An arginine on a surface loop is the landmark of this site on a phosphoesterase from Halobacteroidaceae. Around it lie other basic residues, several histidines and a few hydrophobic side chains.

Target: MKLAVFSDAHGRNENIKEGLKKLPQVDYLLYAGDGVKDLMECEFLSGFEIIAVKGNRDFNAGYPRERIFKVGRKKILLTHGDNYRIKWGIDQLYYRAQELEANIVIFGHTHIRYAQEEQGILFFNPGSISLPRDGEEGSFGLLELEEDRINYKHYNLS

Starting minibinder, 83 residues: QFGNYPRYAADPEFRRLSDLFYELETLEGFEEIVDEFEENYGDISPARLYYIVASYLEDLPGFSDELEYRFRDLFKEFLRRRQ

This is the structural model for those sequences.
Amino acid sequence: MKLAVFSDAHGRNENIKEGLKKLPQVDYLLYAGDGVKDLMECEFLSGFEIIAVKGNRDFNAGYPRERIFKVGRKKILLTHGDNYRIKWGIDQLYYRAQELEANIVIFGHTHIRYAQEEQGILFFNPGSISLPRDGEEGSFGLLELEEDRINYKHYNLS
Amino acid sequence: QFGNYPRYAADPEFRRLSDLFYELETLEGFEEIVDEFEENYGDISPARLYYIVASYLEDLPGFSDELEYRFRDLFKEFLRRRQ
Repeated sequence: MKLAVFSDAHGRNENIKEGLKKLPQVDYLLYAGDGVKDLMECEFLSGFEIIAVKGNRDFNAGYPRERIFKVGRKKILLTHGDNYRIKWGIDQLYYRAQELEANIVIFGHTHIRYAQEEQGILFFNPGSISLPRDGEEGSFGLLELEEDRINYKHYNLS
Repeated sequence: QFGNYPRYAADPEFRRLSDLFYELETLEGFEEIVDEFEENYGDISPARLYYIVASYLEDLPGFSDELEYRFRDLFKEFLRRRQ
């Protein structure tokens, strides 16, 4: 199972379209919020299952703040992360992941790429496709779920 | 992990300097504010400074995607001039 991971497009949805050209064919697209309503209206979002949440900038978007779902044997928490004060640290999000028995946590908000395993839980932020704050070009991710293994990678837009 | 955002967000001088970016429209003004940051926070790299400032500014009233795109454009031009 291949999962494309995007976040924080902030209305520049052409960047997601360009990012998808750099990925293999995927089964899922996960979107961690900010600009969710405008994105979900784009015609290029086809050929995969889409799971999205709203972020702190998504007023009246009609999307949940978090999603909990399975892909294969892996339980995934998808959240923007602002509810868990992610700018102040990972602790609140980590406790939520433990409470849910999640294997993977996908978040956004900081516009900073992040990939770290903490006690068997993968925490992954694709960064911002449009407004990176880590000094790099726009970024996104690919997760590959194979048997009991999780492969993950960041990509740059350029 | 997250650039020590909580430390800087609690610092009144950091907030004062960061607020100056909020109304900034010129590269020359941008460079002057960065110089003050370097005087007060000599261990902050430009990339780390951008992250922490943007993270702070996004919580201010009236902050918008358009304002953040402008701030990023100025920062990129600043980096290009200093290479």

All structures and binding outcomes here are computed, with no measurements behind them.

That arginine is target Arg133, and the binder meets it with helices 4 and 5. Each design is built on the current lead and compared with it, beginning with the starting sequence.

## Design 1: D59N, Y69H

What D59N with Y69H produces is much weaker predicted binding. In the lead, binder Asp59 forms a salt bridge with target Lys87. Binder Tyr69 rests against target His10, Arg12, Ser130 and Leu131 and hydrogen-bonds to the backbone of Ala9 and His10. The variant cannot be placed reliably, so blaming the lost charge or the smaller ring is only an inference.

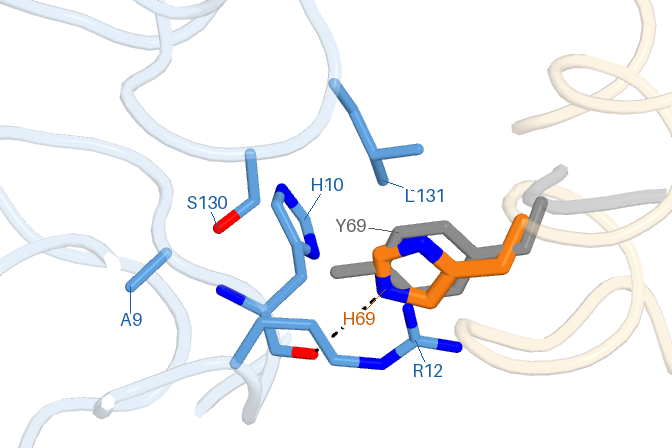
Y69H, with the old side chain gray, the new one orange, and target Ala9, His10, Arg12, Ser130 and Leu131 blue. The close-ups each come from a single predicted structure, whose polar contacts are dashed; some don't hold up in repeat predictions, and the text doesn't count them.

## Design 2: E58D, S64D, Y69F

Summary for E58D, S64D and Y69F: a neutral change in the prediction, so the lead stays. Shortening binder Glu58 trades salt bridges with target Lys87 and Arg133 for one with Arg57, which binder loop residue 64 only grazes in either form. Binder Phe69 loses the tyrosine's hydrogen bonds but keeps its packing, suggesting that the ring matters more than the hydroxyl.

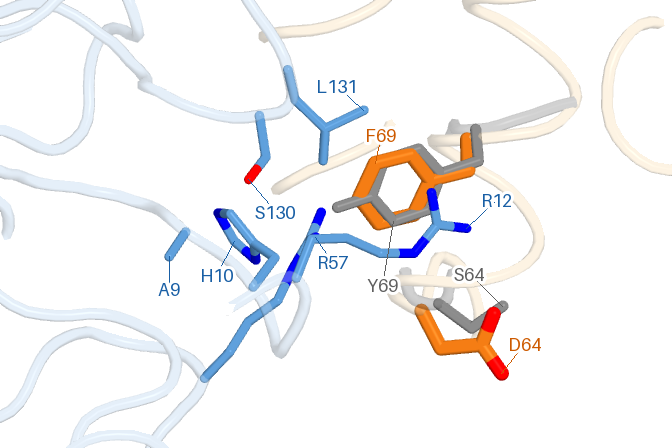
Y69F and S64D with target His10, Arg12, Arg57 and Leu131.

## Design 3: A47W, Y50N, D65Y

The A47W, Y50N and D65Y combination seems to hurt modelled binding badly. Binder Trp47 reaches target Gly135 and Glu136, but binder Asn50 largely lets go of target Arg133. Binder Tyr65 replaces a hydrogen bond to target His10 with broader packing. The binder shifts and its helix 1 loses contact with target Lys87 and Trp88, perhaps to accommodate the added bulk.

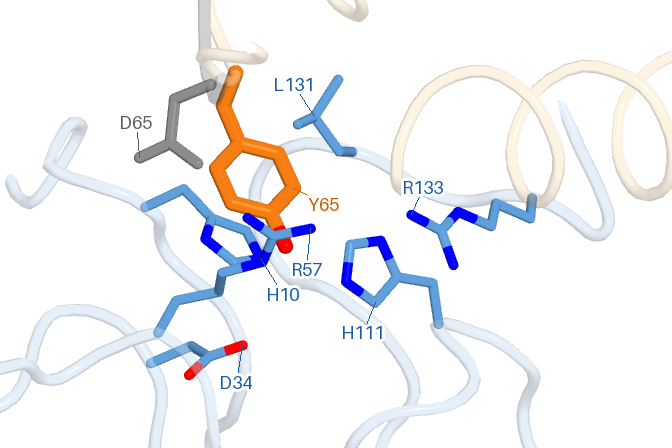
D65Y with target His10, Arg57 and Leu131.

## Design 4: Y51F, S55Y

The Y51F and S55Y variant is one to drop, as it is predicted to bind worse. On binder helix 4, Phe51 still lies against target Ile112 and Arg133. Binder Tyr55 keeps the backbone hydrogen bond to target Lys87 and adds packing against Lys87, Thr110, Ile112 and Arg133. These contacts do not explain the decline.

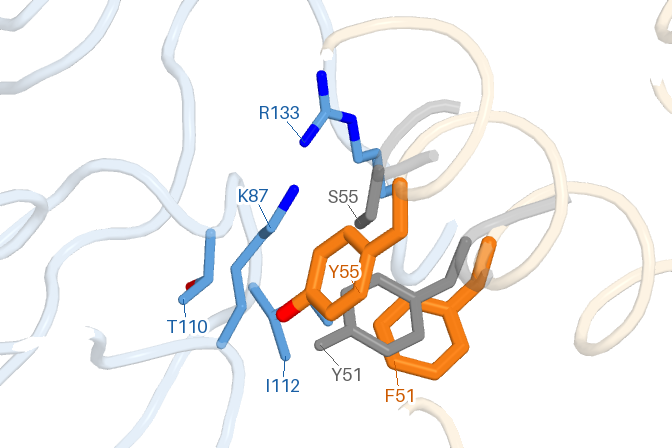
S55Y and Y51F with target Lys87, Thr110, Ile112 and Arg133.

## Design 5: F2W, D65R, E68Q

Combining F2W, D65R and E68Q likely disfavors complex formation, and strongly. In the lead, binder Phe2 touches target Thr110, binder Asp65 hydrogen-bonds to target His10, and binder Glu68 pairs with target Arg133. No dependable model of the new complex emerges. Removing two acids and adding an arginine plausibly suits this basic surface poorly, though the tryptophan may contribute.

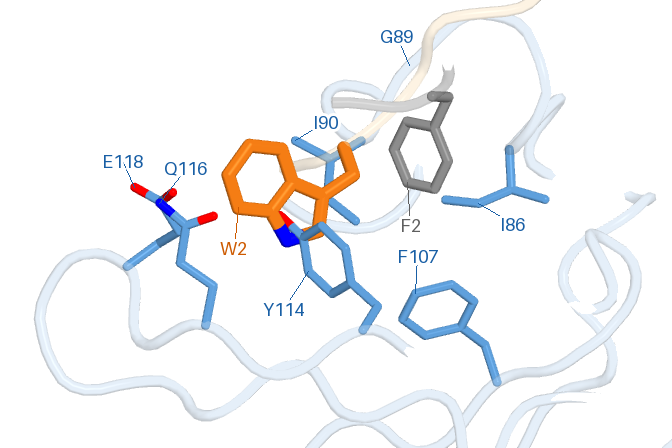
F2W, laid onto the earlier design's pose, with target Ile86, Gly89, Phe107 and Tyr114.

## Design 6: P6A, R48Q, R72H

P6A, R48Q and R72H together are predicted to enhance affinity, and this becomes the current lead. Binder His72 keeps the arginine's packing against target Leu131 and Pro132 and its hydrogen bond to the Pro132 backbone, losing the one to Glu136. Binder Ala6 only brushes target Trp88, where proline sat against it, and binder residue 48 has no lasting contact either way. Nothing here clearly accounts for the gain.

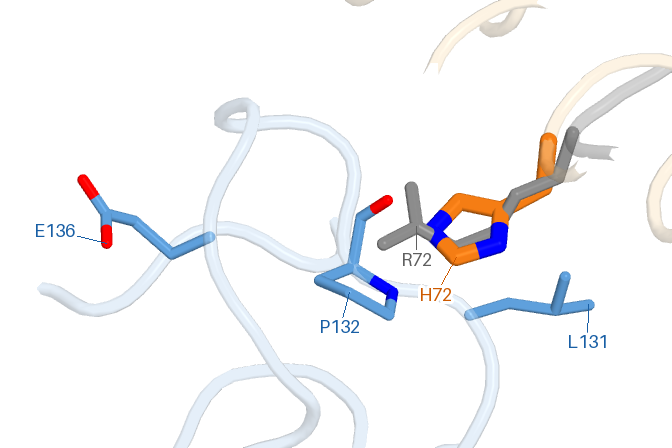
R72H with target Leu131, Pro132 and Glu136.

## Design 7: S64D, Y69F, K76M

What S64D, Y69F and K76M produce is tighter computed binding, and all three carry forward. Binder Phe69 again preserves the ring's packing, while Met76 gives up a marginal contact with target Glu136. Binder Asp64 still only skims target Arg57, but its neighbor Phe63 gains a backbone hydrogen bond to that arginine. A more negative binder may suit the basic site, although no single mutation can take the credit.

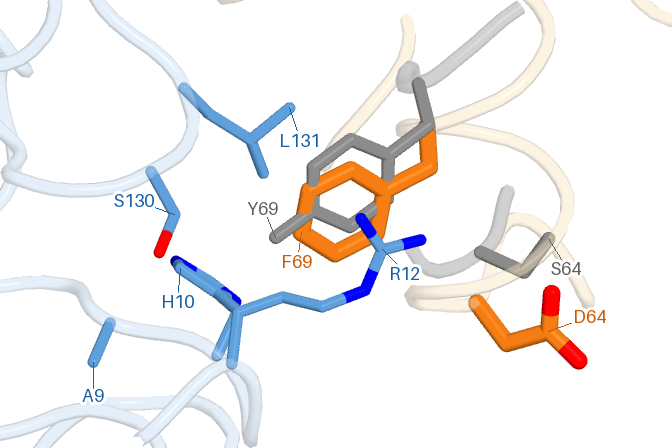
Y69F and S64D with target Ala9, His10, Arg12, Ser130 and Leu131.

## Design 8: Y22F, I44L, E58D

Summary for Y22F, I44L and E58D: predicted to be neutral, leaving the lead in place. Binder residues 22 and 44 make no stable contact with the target. Binder Asp58 keeps target Arg133 and exchanges Lys87 for Arg57, so one salt bridge may compensate for another.

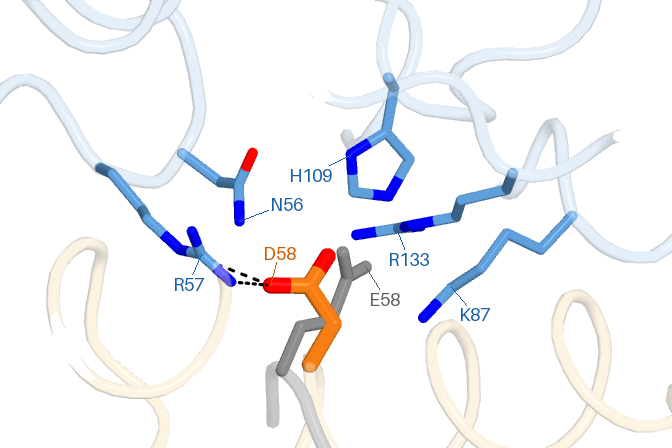
E58D with target Arg57, Lys87 and Arg133.

## Design 9: L20R, E58D, L67K

The L20R, E58D and L67K mutations seem to do little to modelled binding. Binder Asp58 now pairs with target Arg57 as well as Lys87 and Arg133, while neither new positive side chain engages the target. The extra salt bridge brings no net benefit in this combination.

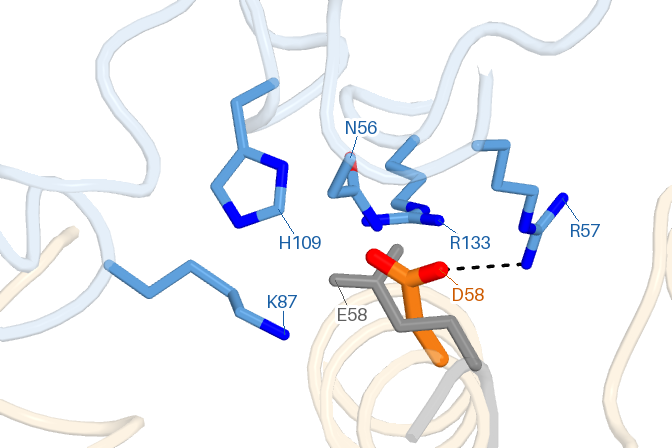
E58D beside target Arg57, Lys87, His109 and Arg133.

## Design 10: I52L, F71L

The I52L and F71L variant is a keeper, expected to bind better, and becomes the current lead. Neither position, on binder helices 4 and 5 respectively, holds the target before or after. Elsewhere, binder His72 regains a hydrogen bond to the target Pro132 backbone that was lost in design 7, and binder Phe75 settles against target Gly135. Binder Phe63 swaps its hydrogen bond to target Arg57 for packing. Repacking within the binder may be adjusting how these helices meet the site.

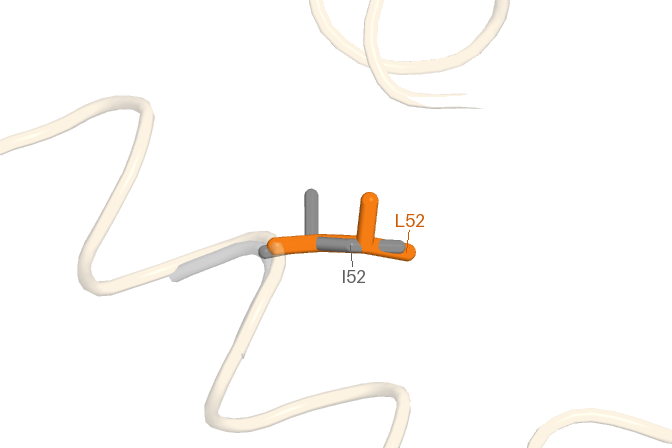
I52L, with no target residue close enough to draw.

## Design 11: E13R, L49T, E58D

Combining E13R, L49T and E58D likely leaves complex formation about the same. Binder residues 13 and 49 have no consistent target partner. Binder Asp58 loses target Lys87 and a hydrogen bond to His109, but keeps Arg133 and picks up Arg57. This basic cluster appears to accept either length of acid.

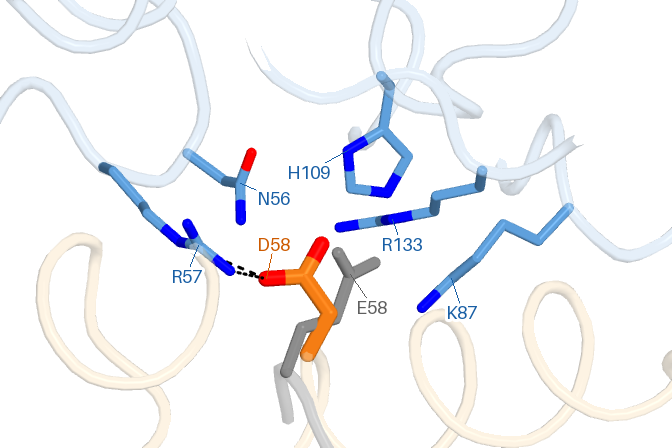
E58D among target Asn56, Arg57, Lys87, His109 and Arg133.

## Design 12: A54D, D65Y

A54D with D65Y is predicted to reduce affinity sharply. Binder Asp54 gains a salt bridge to target Arg133. Binder Tyr65 reaches target Gly35 but gives up the aspartate's hydrogen bond to His10 and salt bridge with Arg57. The binder shifts, as in design 3, which casts suspicion on the shared D65Y without isolating it.

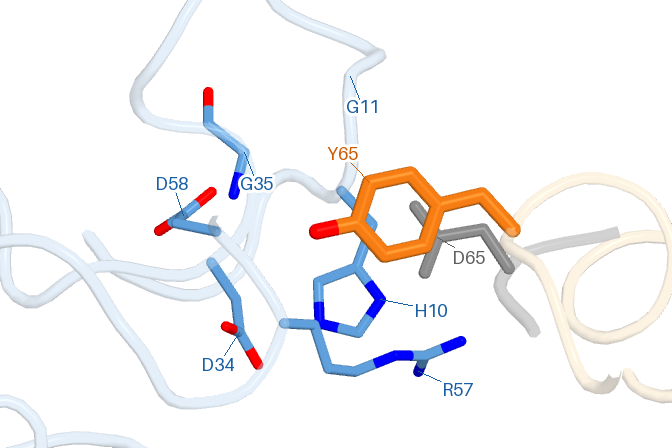
D65Y with target His10, Gly35 and Arg57.

## Design 13: D65S, F69Y, H72R

What D65S, F69Y and H72R produce is weaker predicted binding. The restored binder Tyr69 and Arg72 add hydrogen bonds to the target backbone. However, binder Ser65 keeps target His10 without the Arg57 salt bridge, and binder Phe75 and Met76 come away from target Gly135. Those losses may outweigh the extra hydrogen bonds.

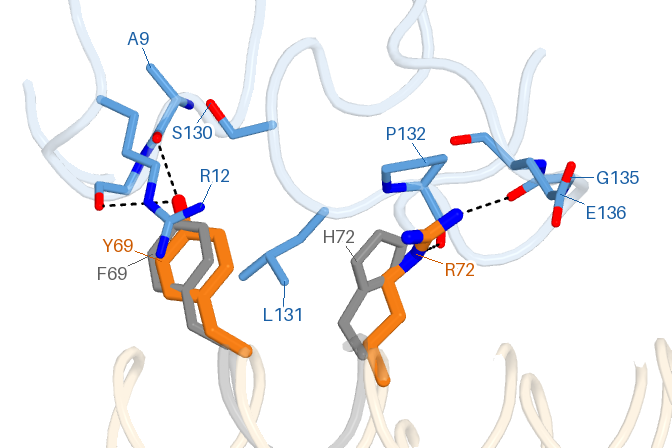
F69Y and H72R with target Ala9, His10, Pro132, Gly135 and Glu136.

## Design 14: Y51P, E68Q

Summary for Y51P and E68Q: a large predicted setback. Binder Pro51 loses the tyrosine's contacts with target Thr110 and Ile112, and proline may also distort helix 4. Binder Gln68 offers a hydrogen bond to target Arg133 in place of salt bridges with Arg57 and Arg133. Either mutation could be responsible.

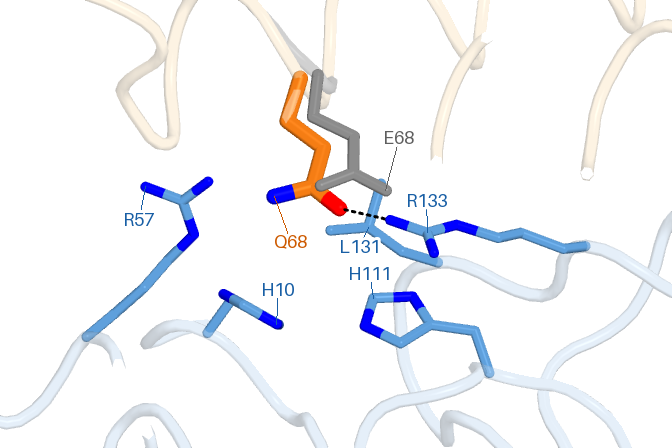
E68Q with target Arg57, Leu131 and Arg133.

## Design 15: E58D, H72E

The E58D and H72E pair seems to hurt computed binding severely. Binder Asp58 pairs only with target Arg57, an arrangement tolerated in design 2. That points toward binder Glu72, which keeps target Leu131 but loses both the packing and the backbone hydrogen bond at Pro132.

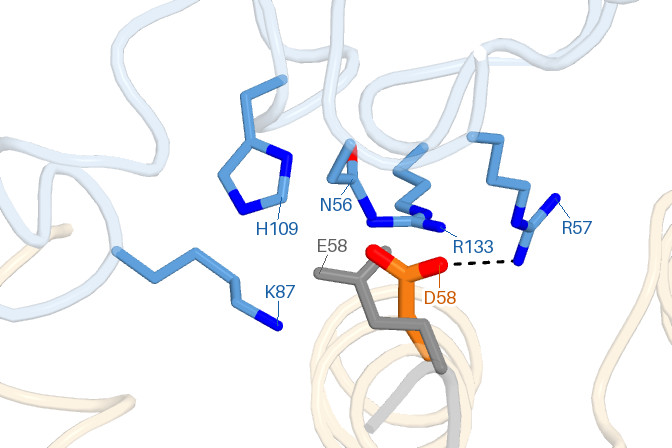
E58D near target Arg57, Lys87 and Arg133.

## Design 16: Y50K, E58D

The Y50K and E58D variant is one to drop, with far worse predicted binding. Binder Asp58 again holds only target Arg57. Binder Lys50 hydrogen-bonds to the target Pro132 backbone but loses the tyrosine's packing against Arg133. Replacing a ring beside an arginine with a like charge is the more plausible cause.

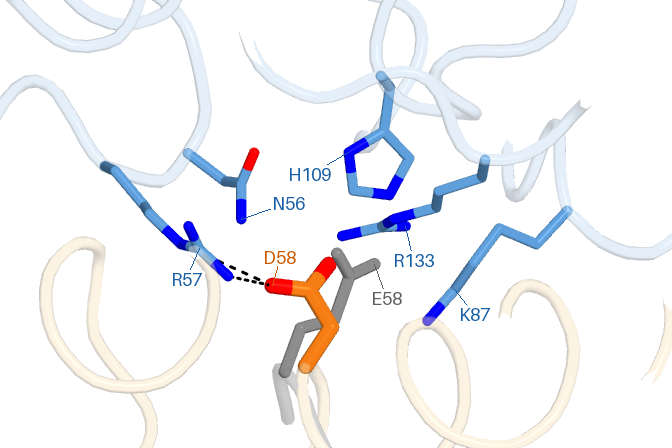
E58D alongside target Asn56, Arg57, Lys87, His109 and Arg133.

## What this target wants

The best overall is design 10, predicted to bind far better than the start. It carries P6A, R48Q, I52L, S64D, Y69F, F71L, R72H and K76M.

Final sequence: QFGNYARYAADPEFRRLSDLFYELETLEGFEEIVDEFEENYGDISPAQLYYLVASYLEDLPGFDDELEFRLHDLFMEFLRRRQ

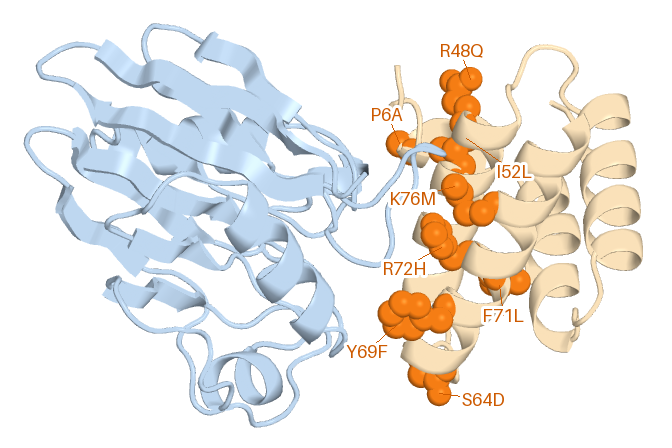
The final complex, with the target pale blue, the binder pale orange and the side chains that differ from the start as orange spheres.

The predictions favor acids at binder positions 58, 59, 65 and 68, facing target Arg57, Lys87 and Arg133. Position 58 appears to accept either Glu or Asp. They also favor rings against the target's loops: binder Tyr50 and Tyr51 on target Arg133, binder Phe69 by target His10 and Leu131, and binder His72 on target Pro132. Binder Phe2 and Tyr5 add packing, as does the hydrophobic end of helix 5 on target Gly135. Leucines at binder positions 52 and 71 seem to help indirectly as a pair.

Because the mutations come in groups, the warnings are inferences. The predictions disfavor designs that neutralize the interface acids, enlarge binder positions 54, 55 or 65, or place lysine at 50, proline at 51 or glutamate at 72. Keeping the existing charge pairing and ring packing is expected to matter more than adding new contacts.